Antibody mutations against a lipoyl-binding domain

The site posed a problem of mixed chemistry: carboxylates, which need hydrogen-bond partners once removed from water, lay beside exposed backbone and small hydrophobic patches. The target was a lipoyl-binding domain-containing protein from Actinomycetota, possibly just one domain of it, and the binder was an antibody Fv. Every structure and binding effect described here was computed, not measured.

Target sequence: MEEVFVPAVGMAMDNVVLLEWLKNPGDQVNAGDVIAIIETDKTTMDLTCETSGTLGAHRYAINSEVPAGQTIAVVLAPGESE

Starting design: VH: QVQLQESGPGLVKPSETLSLTCTVSGFSLSNSNVHWVRQAPGKGLEWLGVIYPGGSTTYNTPFTSRLTISVDTSKNQFSLKLSSVTAADTAVYYCARSELLALKHWGQGTLVTVSS VL: EIVLTQSPDFQSVTPKEKVTITCRASQSVKNRLHWYQQKPDQSPKLLIKHVDTLASGIPSRFSGSGSGTDFTLTINSLEAEDAATYYCQQGYSDVWTFGQGTKLEIK

Predicted structure:
Amino acid sequence: MEEVFVPAVGMAMDNVVLLEWLKNPGDQVNAGDVIAIIETDKTTMDLTCETSGTLGAHRYAINSEVPAGQTIAVVLAPGESE
Amino acid sequence: QVQLQESGPGLVKPSETLSLTCTVSGFSLSNSNVHWVRQAPGKGLEWLGVIYPGGSTTYNTPFTSRLTISVDTSKNQFSLKLSSVTAADTAVYYCARSELLALKHWGQGTLVTVSS
Amino acid sequence: EIVLTQSPDFQSVTPKEKVTITCRASQSVKNRLHWYQQKPDQSPKLLIKHVDTLASGIPSRFSGSGSGTDFTLTINSLEAEDAATYYCQQGYSDVWTFGQGTKLEIK
């Protein structure tokens, strides 16, 4: 499985805000798809997946604070479960 | 409606562990950030820490060696344990839920007195 | 640790007057600064989020301004019900902090 996570964004960034989910649990996703939109202390950015598969659960509700490095969802291979 | 309710003993002896529970409704602990805040009598608000989905925590610096925050999603509860308490830990303890970097929802608070 | 220093600590005020409370951060918190109102024997209530956005149900006589390190809460025409203690809070770092509080009393 692939972990879709909040990257470090170039400073002592502690938290981002999850603004929007663009894919839902159970959706088929392709490599390069935008899964979510986050707000950093500098800008808004897209979080993309790197593999194709089925999107798992949303681990954070919209408008939640998410620490850098945390996984917000996973992309599952066929037959894989979380 | 989002609700948070603190519960636990109102009196704790010095050197023992303060243990509190917050029971929640109207939202899911599996995807929400929840916090503990305290207020000593006549004093200001002091942020203690947060627990994130998946169980990671951040604690305020003075409490890193004494504080444990944990979640039981099946019971809709999260908890605070503060070890080795002294009279300085006497306070009203609040649980809270954050949204957009602010503490939007608060419990009613519970007074804990540390006394012999 | 980001320290928030409020001024004044205490102010006795007359209804209908304009009241200004300041919050100064020891380092920039960008726009991640919020204000709370706490009346005696009650939980704090979110008043203003992100410097200048009123929380739901908050009267328009409350406003906020500032950026970076210097922030202001303003009550444009004080009402008796506004007697409370006011706190600023930063959500910029992973360790959140509150200001020491400003108590407003009605003359």
């Amino acid at each position: 499985m692939e972990e879709v996570f909040v990257p470090a964004v170039g400073m002592a960034m502690d938290n981002v805000v999850l603004l929007e989910w663009l894919k839902n649990p159970g959706d088929q996703v392709n490599a390069g798809d935008v899964i979510a939109i986050i707000e950093t202390d500098k800008t808004t950015m897209d979080l993309t997946c790197e593999t194709s598969g089925t999107l798992g659960a949303h681990r954070y509700a919209i408008n939640s604070e998410v620490p850098a490095g945390q996984t917000i969802a996973v992309v599952l291979a066929p037959g894989e479960s979380e | 409606q989002v609700q948070l309710q603190e519960s636990g003993p109102g009196l704790v002896k010095p050197s023992e562990t303060l243990s509190l529970t917050c029971t929640v409704s109207g939202f899911s602990l599996s995807n929400s950030n929840v916090h503990w805040v305290r207020q000593a009598p006549g004093k200001g608000l002091e942020w203690l820490g947060v627990i994130y989905p998946g169980g990671s925590t951040t604690y305020n610096t003075p409490f890193t060696s004494r504080l444990t925050i944990s979640v039981d999603t099946s019971k809709n509860q999260f908890s605070l344990k503060l070890s080795s308490v002294t009279a300085a830990d006497t306070a009203v303890y609040y649980c809270a839920r954050s949204e957009l970097l602010a503490l939007k929802h608060w419990g009613q608070g519970t007074l804990v007195t540390v006394s012999s | 640790e980001i320290v928030l220093t409020q001024s004044p600590d205490f102010q006795s005020v007359t209804p209908k007057e304009k009241v200004t409370i300041t919050c100064r951060a020891s380092q920039s918190v960008k726009n991640r600064l919020h204000w709370y109102q706490q009346k005696p024997d009650q939980s704090p209530k979110l008043l203003i989020k992100h410097v200048d956005t009123l929380a739901s149900g908050i009267p328009s006589r409350f406003s906020g301004s500032g950026s970076g390190t210097d922030f202001t809460l303003t009550i444009n025409s004080l009402e008796a019900e506004d007697a409370a203690t006011y706190y600023c809070q930063q959500g910029y770092s992973d360790v959140w902090t509150f200001g020491q509080g400003t108590k407003l009393e009605i003359k």

Antibody residues are marked HC for the heavy chain or LC for the light chain, and unmarked residues belong to the target. Numbering is sequential along each chain and follows no antibody scheme.

In the starting model, the target's Glu65 accepted hydrogen bonds from HC Asn33 and HC Ser98, with HC Leu101 and LC Trp96 resting against it. HC Asn31, HC Tyr52 and HC Pro53 gathered around Tyr60, while HC Leu100 paired with the backbone of Asn63. LC Arg32 bonded to the backbone of Asn15, and LC Tyr92 to Asp41. This design was the first running best.

Mutant 1. Alanine in place of HC Ser98, isoleucine in place of LC Arg32 and aspartate in place of LC Ser93 scored far below the running best. No reliable pose emerged. Alanine and isoleucine could not supply the side-chain hydrogen bonds to Glu65 and Asn15, and the aspartate may have been repelled by nearby Asp14.

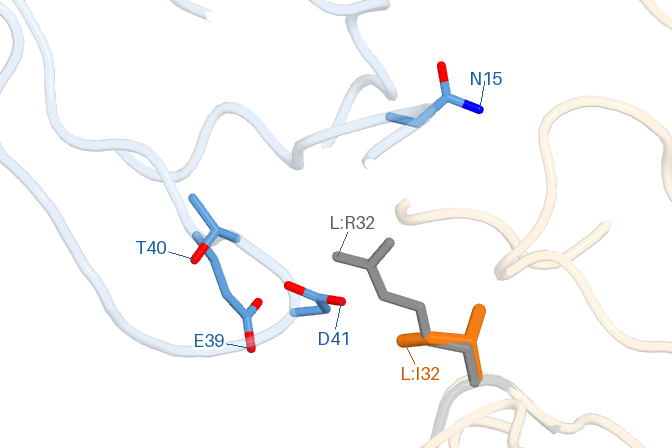
Isoleucine (orange) in place of LC Arg32 (gray), overlaid on the earlier pose, with target Asn15, Glu39, Thr40 and Asp41 in blue. Throughout, dashed lines are the polar contacts of just the one model drawn; only those that persist from model to model count as bonds in the text.

Mutant 2. Asparagine in place of HC Glu99, leucine in place of LC Arg32 and asparagine in place of LC Trp96 were expected to reduce affinity sharply. The glutamate had only grazed Asn63 and Glu65. Losing the indole against Glu65 or the arginine's bond to Asn15 seemed likelier causes, although the new contacts could not be modelled with confidence.

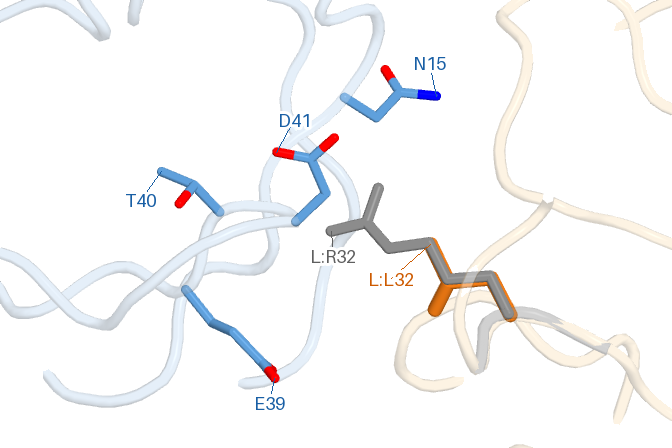
Leucine in place of LC Arg32, overlaid near target Asn15, Glu39, Thr40 and Asp41.

Mutant 3. With glycine in place of HC Ser98 and glutamine in place of LC Tyr92, the design was far inferior by the score. Its placement was uncertain. Glycine removed the CDR-H3 hydroxyl bonded to Glu65, and a flexible glutamine in CDR-L3 may not have reached Asp41 as the tyrosine had.

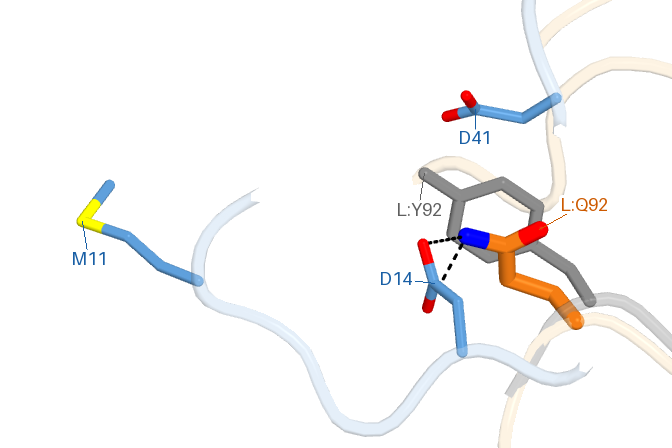
Glutamine in place of LC Tyr92, with target Met11, Asp14 and Asp41.

Mutant 4. Glutamine in place of both HC Leu101 and LC Arg32, with asparagine in place of LC Tyr92, was predicted to destabilize the complex severely. The leucine had covered Val17, a poor match for a polar amide. The shorter LC side chains probably fell short of Asn15 and Asp41, but there was no dependable pose to check.

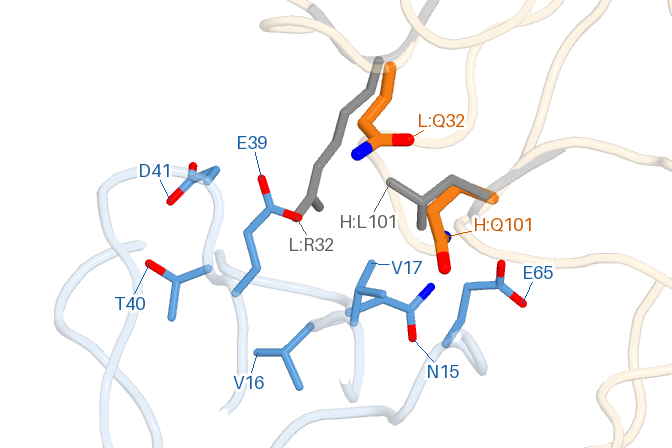
Glutamine in place of HC Leu101 and LC Arg32, overlaid near target Asn15, Val17, Asp41 and Glu65.

Mutant 5. Glutamine in place of HC Asn31 and phenylalanine in place of HC Tyr52 scored far below the running best. Though conservative, these mutations left the docking unresolved. Phenylalanine lacked the hydroxyl that had bonded to Asn15, and the longer amide in CDR-H1 may have fitted poorly against Tyr60 and Ala61.

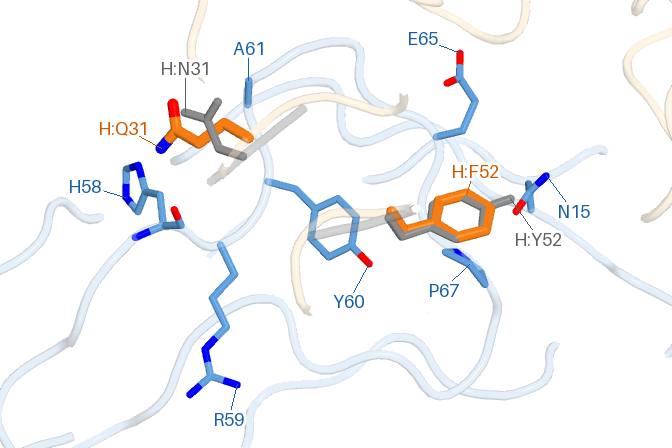
Phenylalanine in place of HC Tyr52 and glutamine in place of HC Asn31, overlaid near target Asn15, Tyr60, Ala61 and Pro67.

Mutant 6. Phenylalanine in place of both HC Asn31 and LC Tyr92, with methionine in place of HC Tyr52, was expected to reduce affinity greatly. The hydroxyls serving Asn15 and Asp41 were gone, as was the CDR-H2 ring against Tyr60 and Pro67. Without a convincing pose, crowding near Ala61 remained only a further possibility.

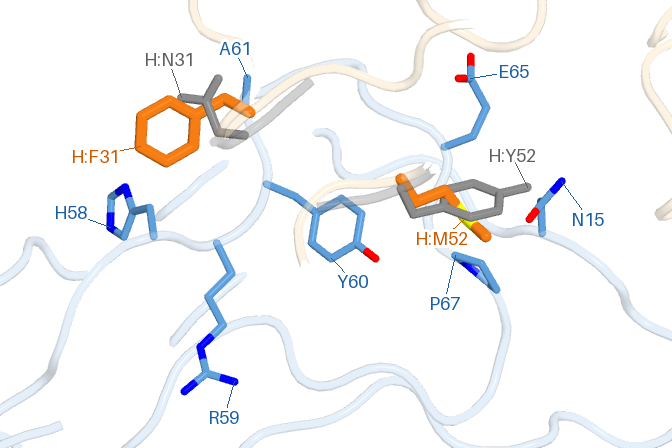
Phenylalanine in place of HC Asn31 and methionine in place of HC Tyr52, overlaid near target Asn15, Tyr60, Ala61 and Pro67.

Mutant 7. Glycine in place of HC Ser98 and threonine in place of LC Gly91 were predicted to destabilize the complex strongly. The antibody found no settled position. LC Gly91 had made no lasting target contact, so the missing hydroxyl at Glu65 was the simpler explanation, although the threonine's bulk could have contributed.

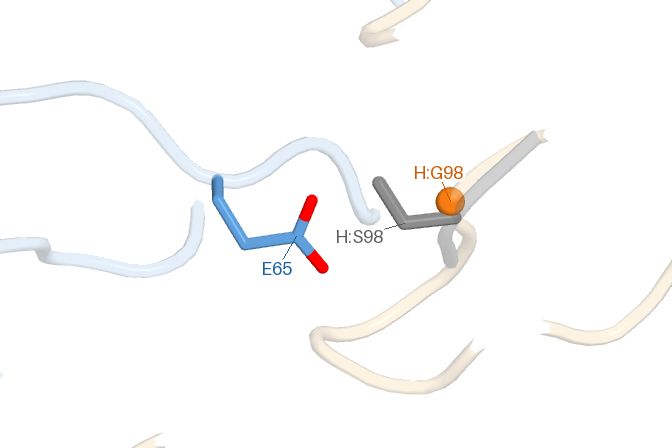
Glycine in place of HC Ser98, overlaid near target Glu65.

Mutant 8. Histidine in place of HC Tyr52 and phenylalanine in place of LC Tyr92 made the design much inferior by the score. Both positions stayed aromatic, yet no clear binding mode survived. This suggested that the hydroxyls directed at Asn15 and Asp41, or the larger ring against Tyr60 and Pro67, had mattered.

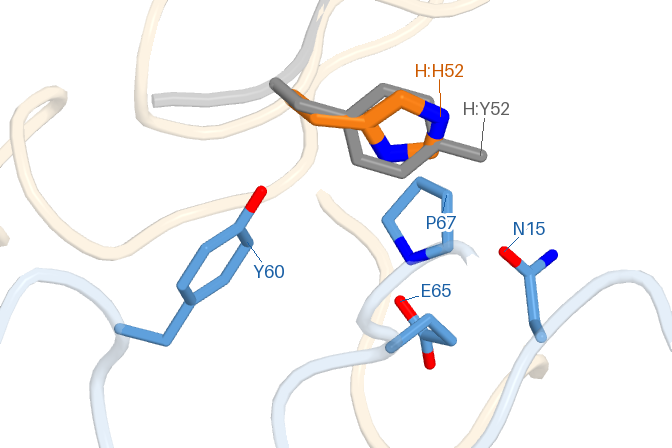
Histidine in place of HC Tyr52, overlaid near target Asn15, Tyr60, Glu65 and Pro67.

Mutant 9. Leucine in place of HC Ala102 and arginine in place of LC Lys30 scored far below the running best. The alanine had no persistent target contact, and the lysine, whose charge was preserved, had merely brushed Asp41. The new pose was unreliable, and the contacts did not explain the loss.

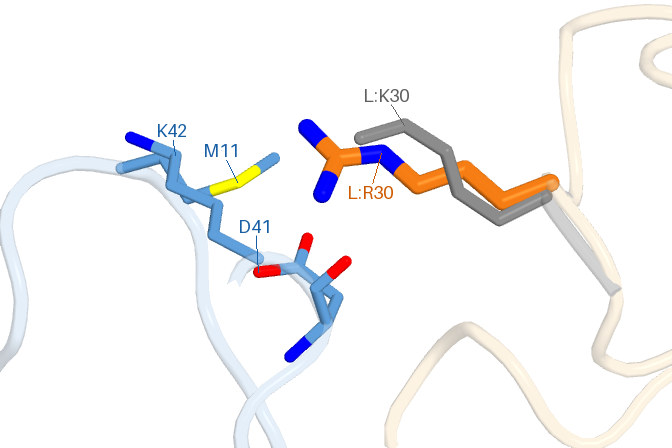
Arginine in place of LC Lys30, overlaid near target Met11, Asp41 and Lys42.

Mutant 10. Aspartate in place of HC Asn31, glutamine in place of HC Ser56 and glycine in place of HC Leu101 were expected to reduce affinity substantially. The serine had hardly reached Gln70. No trustworthy complex was obtained, but uncovering Val17 and Glu65 and bringing a charge against Tyr60 and Ala61 were both plausible costs.

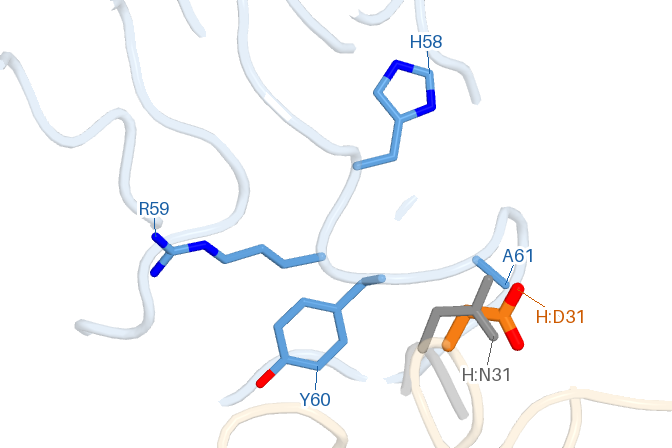
Aspartate in place of HC Asn31, overlaid near target His58, Arg59, Tyr60 and Ala61.

Mutant 11. Glycine in place of HC Leu101, paired with phenylalanine in place of LC Tyr92, was predicted to destabilize the complex greatly. The geometry was again in doubt. Glycine could in principle keep the backbone bond to Glu65, so the loss more likely reflected the missing leucine packing, the missing hydroxyl at Asp41, or both.

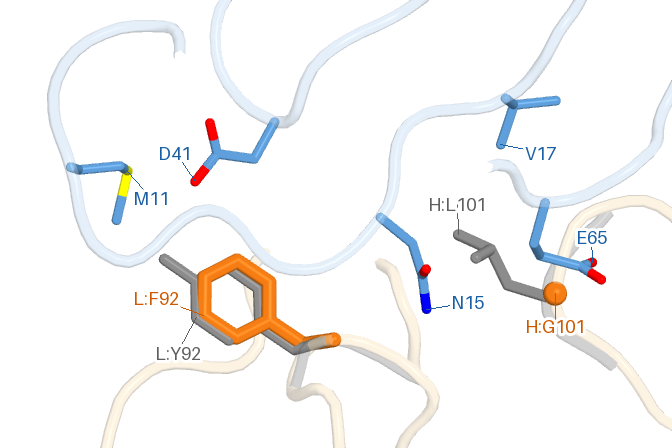
Glycine in place of HC Leu101 and phenylalanine in place of LC Tyr92, overlaid near target Val17, Asp41 and Glu65.

Mutant 12. Leucine in place of HC Ser56 and lysine in place of LC Asp94 scored far above the running best. Where the serine had skimmed Gln70, leucine lay against Pro67 and Gln70, extending the nonpolar surface of CDR-H2. In CDR-L3, the aspartate had only brushed Asp14 and Asn15, whereas lysine packed against Asp14 and made a backbone hydrogen bond with it. Relief of charge repulsion probably helped, though no salt bridge to Asp14 appeared. The contributions could not be separated, and both mutations were carried forward.

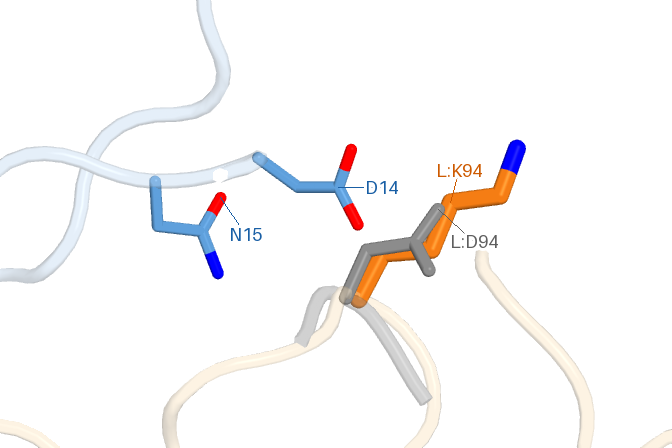
Lysine in place of LC Asp94, with target Asp14 and Asn15.

Mutant 13. Glycine in place of both HC Ser98 and LC Ser93, with threonine in place of LC Tyr92, was far inferior to the new running best by the score. The tyrosine had packed against Ala12, Met13 and Asp41 and bonded to Asp41, whereas the threonine and its neighbouring glycine only grazed Asp14 and Asn15. Glu65 gained a hydrogen bond from HC His35 but lost those from HC Ser98 and the HC Leu101 backbone. LC Lys94 also let go of Asp14, suggesting that both loops had shifted.

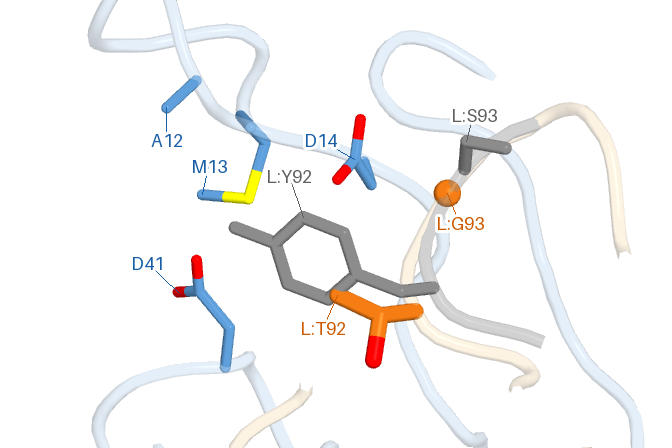
Threonine in place of LC Tyr92 and glycine in place of LC Ser93, with target Ala12, Met13, Asp14 and Asp41.

Mutant 14. Aspartate in place of HC Tyr52, with tyrosine in place of both LC Ser93 and LC Lys94, was expected to reduce affinity steeply. In the running best, HC Tyr52 no longer bonded to Asn15 but still leaned on Tyr60 and Pro67, which a small carboxylate would cover poorly. The lysine's hold on Asp14 was presumably lost too, though the model was too uncertain to show it.

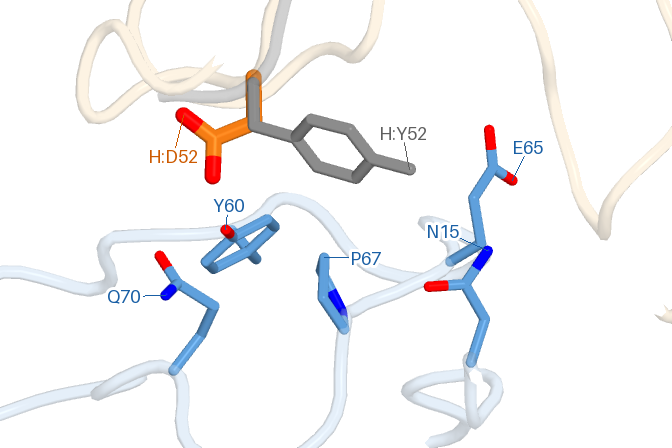
Aspartate in place of HC Tyr52, overlaid near target Tyr60, Glu65 and Pro67.

Mutant 15. Serine in place of HC Ala102, with threonine in place of both LC Gly91 and LC Val95, scored about level with the running best and was not retained. None of these positions steadily engaged the target before or after. Tolerance of threonine in place of LC Gly91 pointed to the loss of HC Ser98 as the trouble in mutant 7, although the backgrounds differed.

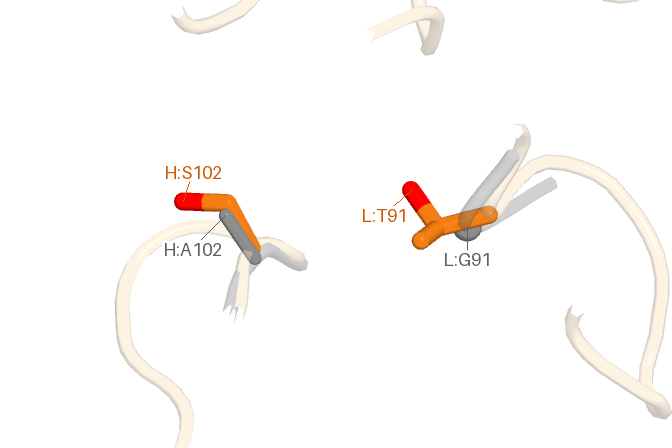
Serine in place of HC Ala102 and threonine in place of LC Gly91, with no target residue near enough to draw.

Mutant 16. Serine in place of HC Ala102, phenylalanine in place of HC Leu103 and threonine in place of LC Val95 were expected to enhance affinity, and all were carried forward. The serine now lightly touched Glu65 and the others still made no steady target contact, so direct contacts hardly explained the gain. Phenylalanine may have braced CDR-H3, but mutant 15 also differed at LC Gly91, so that comparison did not isolate it.

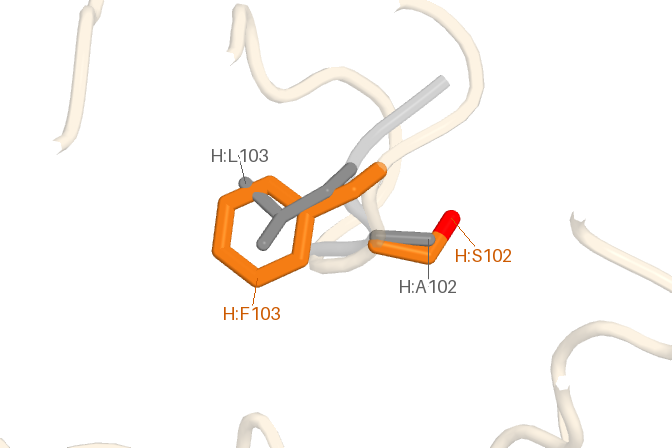
Serine in place of HC Ala102 and phenylalanine in place of HC Leu103, with no target residue within drawing range.

Mutant 17. Asparagine in place of HC Tyr52, glutamine in place of HC Leu101 and aspartate in place of LC Tyr92 were predicted to destabilize the complex severely. No credible pose remained. Polar groups probably made poor substitutes for the side chains covering Tyr60, Pro67, Val17 and Met13, and the aspartate risked repulsion from Asp41.

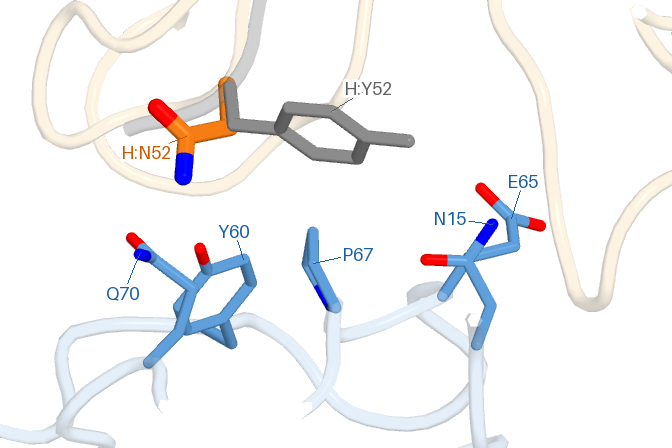
Asparagine in place of HC Tyr52, overlaid near target Tyr60, Glu65 and Pro67.

Mutant 18. With glycine in place of HC Ser98, glutamine in place of LC Tyr92 and aspartate in place of LC Lys94, the design scored far below the running best. It repeated the mutations of mutant 3 and restored a negative charge beside Asp14. The interface could not be defined, but Glu65, Asp41 and Asp14 had each presumably lost a partner.

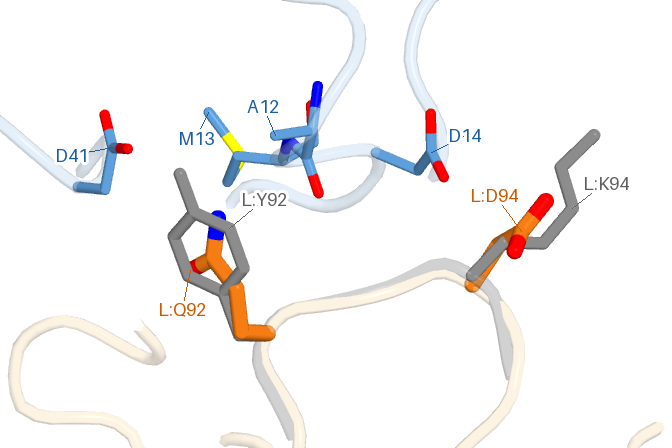
Glutamine in place of LC Tyr92 and aspartate in place of LC Lys94, overlaid near target Ala12, Met13, Asp14 and Asp41.

The best design overall was mutant 16, which scored far above the start and had a confidently modelled interface. It differed from the start in carrying HC Leu56, HC Ser102, HC Phe103, LC Lys94 and LC Thr95.

Final design: VH: QVQLQESGPGLVKPSETLSLTCTVSGFSLSNSNVHWVRQAPGKGLEWLGVIYPGGLTTYNTPFTSRLTISVDTSKNQFSLKLSSVTAADTAVYYCARSELLSFKHWGQGTLVTVSS VL: EIVLTQSPDFQSVTPKEKVTITCRASQSVKNRLHWYQQKPDQSPKLLIKHVDTLASGIPSRFSGSGSGTDFTLTINSLEAEDAATYYCQQGYSKTWTFGQGTKLEIK

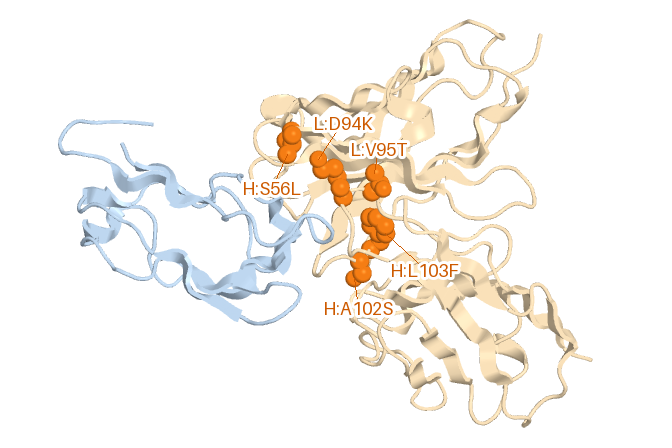
The whole final complex, with the target pale blue, the antibody pale orange and the side chains changed from the start as orange spheres.

The predictions favored a binder that met the target's carboxylates with hydrogen-bond donors or positive charge. Glu65 was held by the small polar HC Asn33 and HC Ser98 and enclosed by the bulky HC Leu101 and LC Trp96. Asp41 took the hydroxyl of LC Tyr92 and, in the final model, a salt bridge from LC Lys30. LC Lys94 lay against Asp14, and the long LC Arg32 reached the backbone of Asn15.

For the hydrophobic patches, they favored a tyrosine ring, HC Tyr52, over Tyr60 and Pro67, with the aliphatic HC Leu56 against Pro67 and Gln70 and HC Leu101 against Val17. HC Asn31 and HC Leu100 supplied backbone pairing with Ala61 and Asn63.

They disfavored combinations that removed those donors, put glycine at CDR-H3 contacts, exchanged packing side chains for polar ones or added acids to the interface. Because mutations always came in groups, these position-by-position preferences remained inferences. The predicted gains came from positions that had touched the target weakly or not at all, although mutant 9 showed that even these could be sensitive.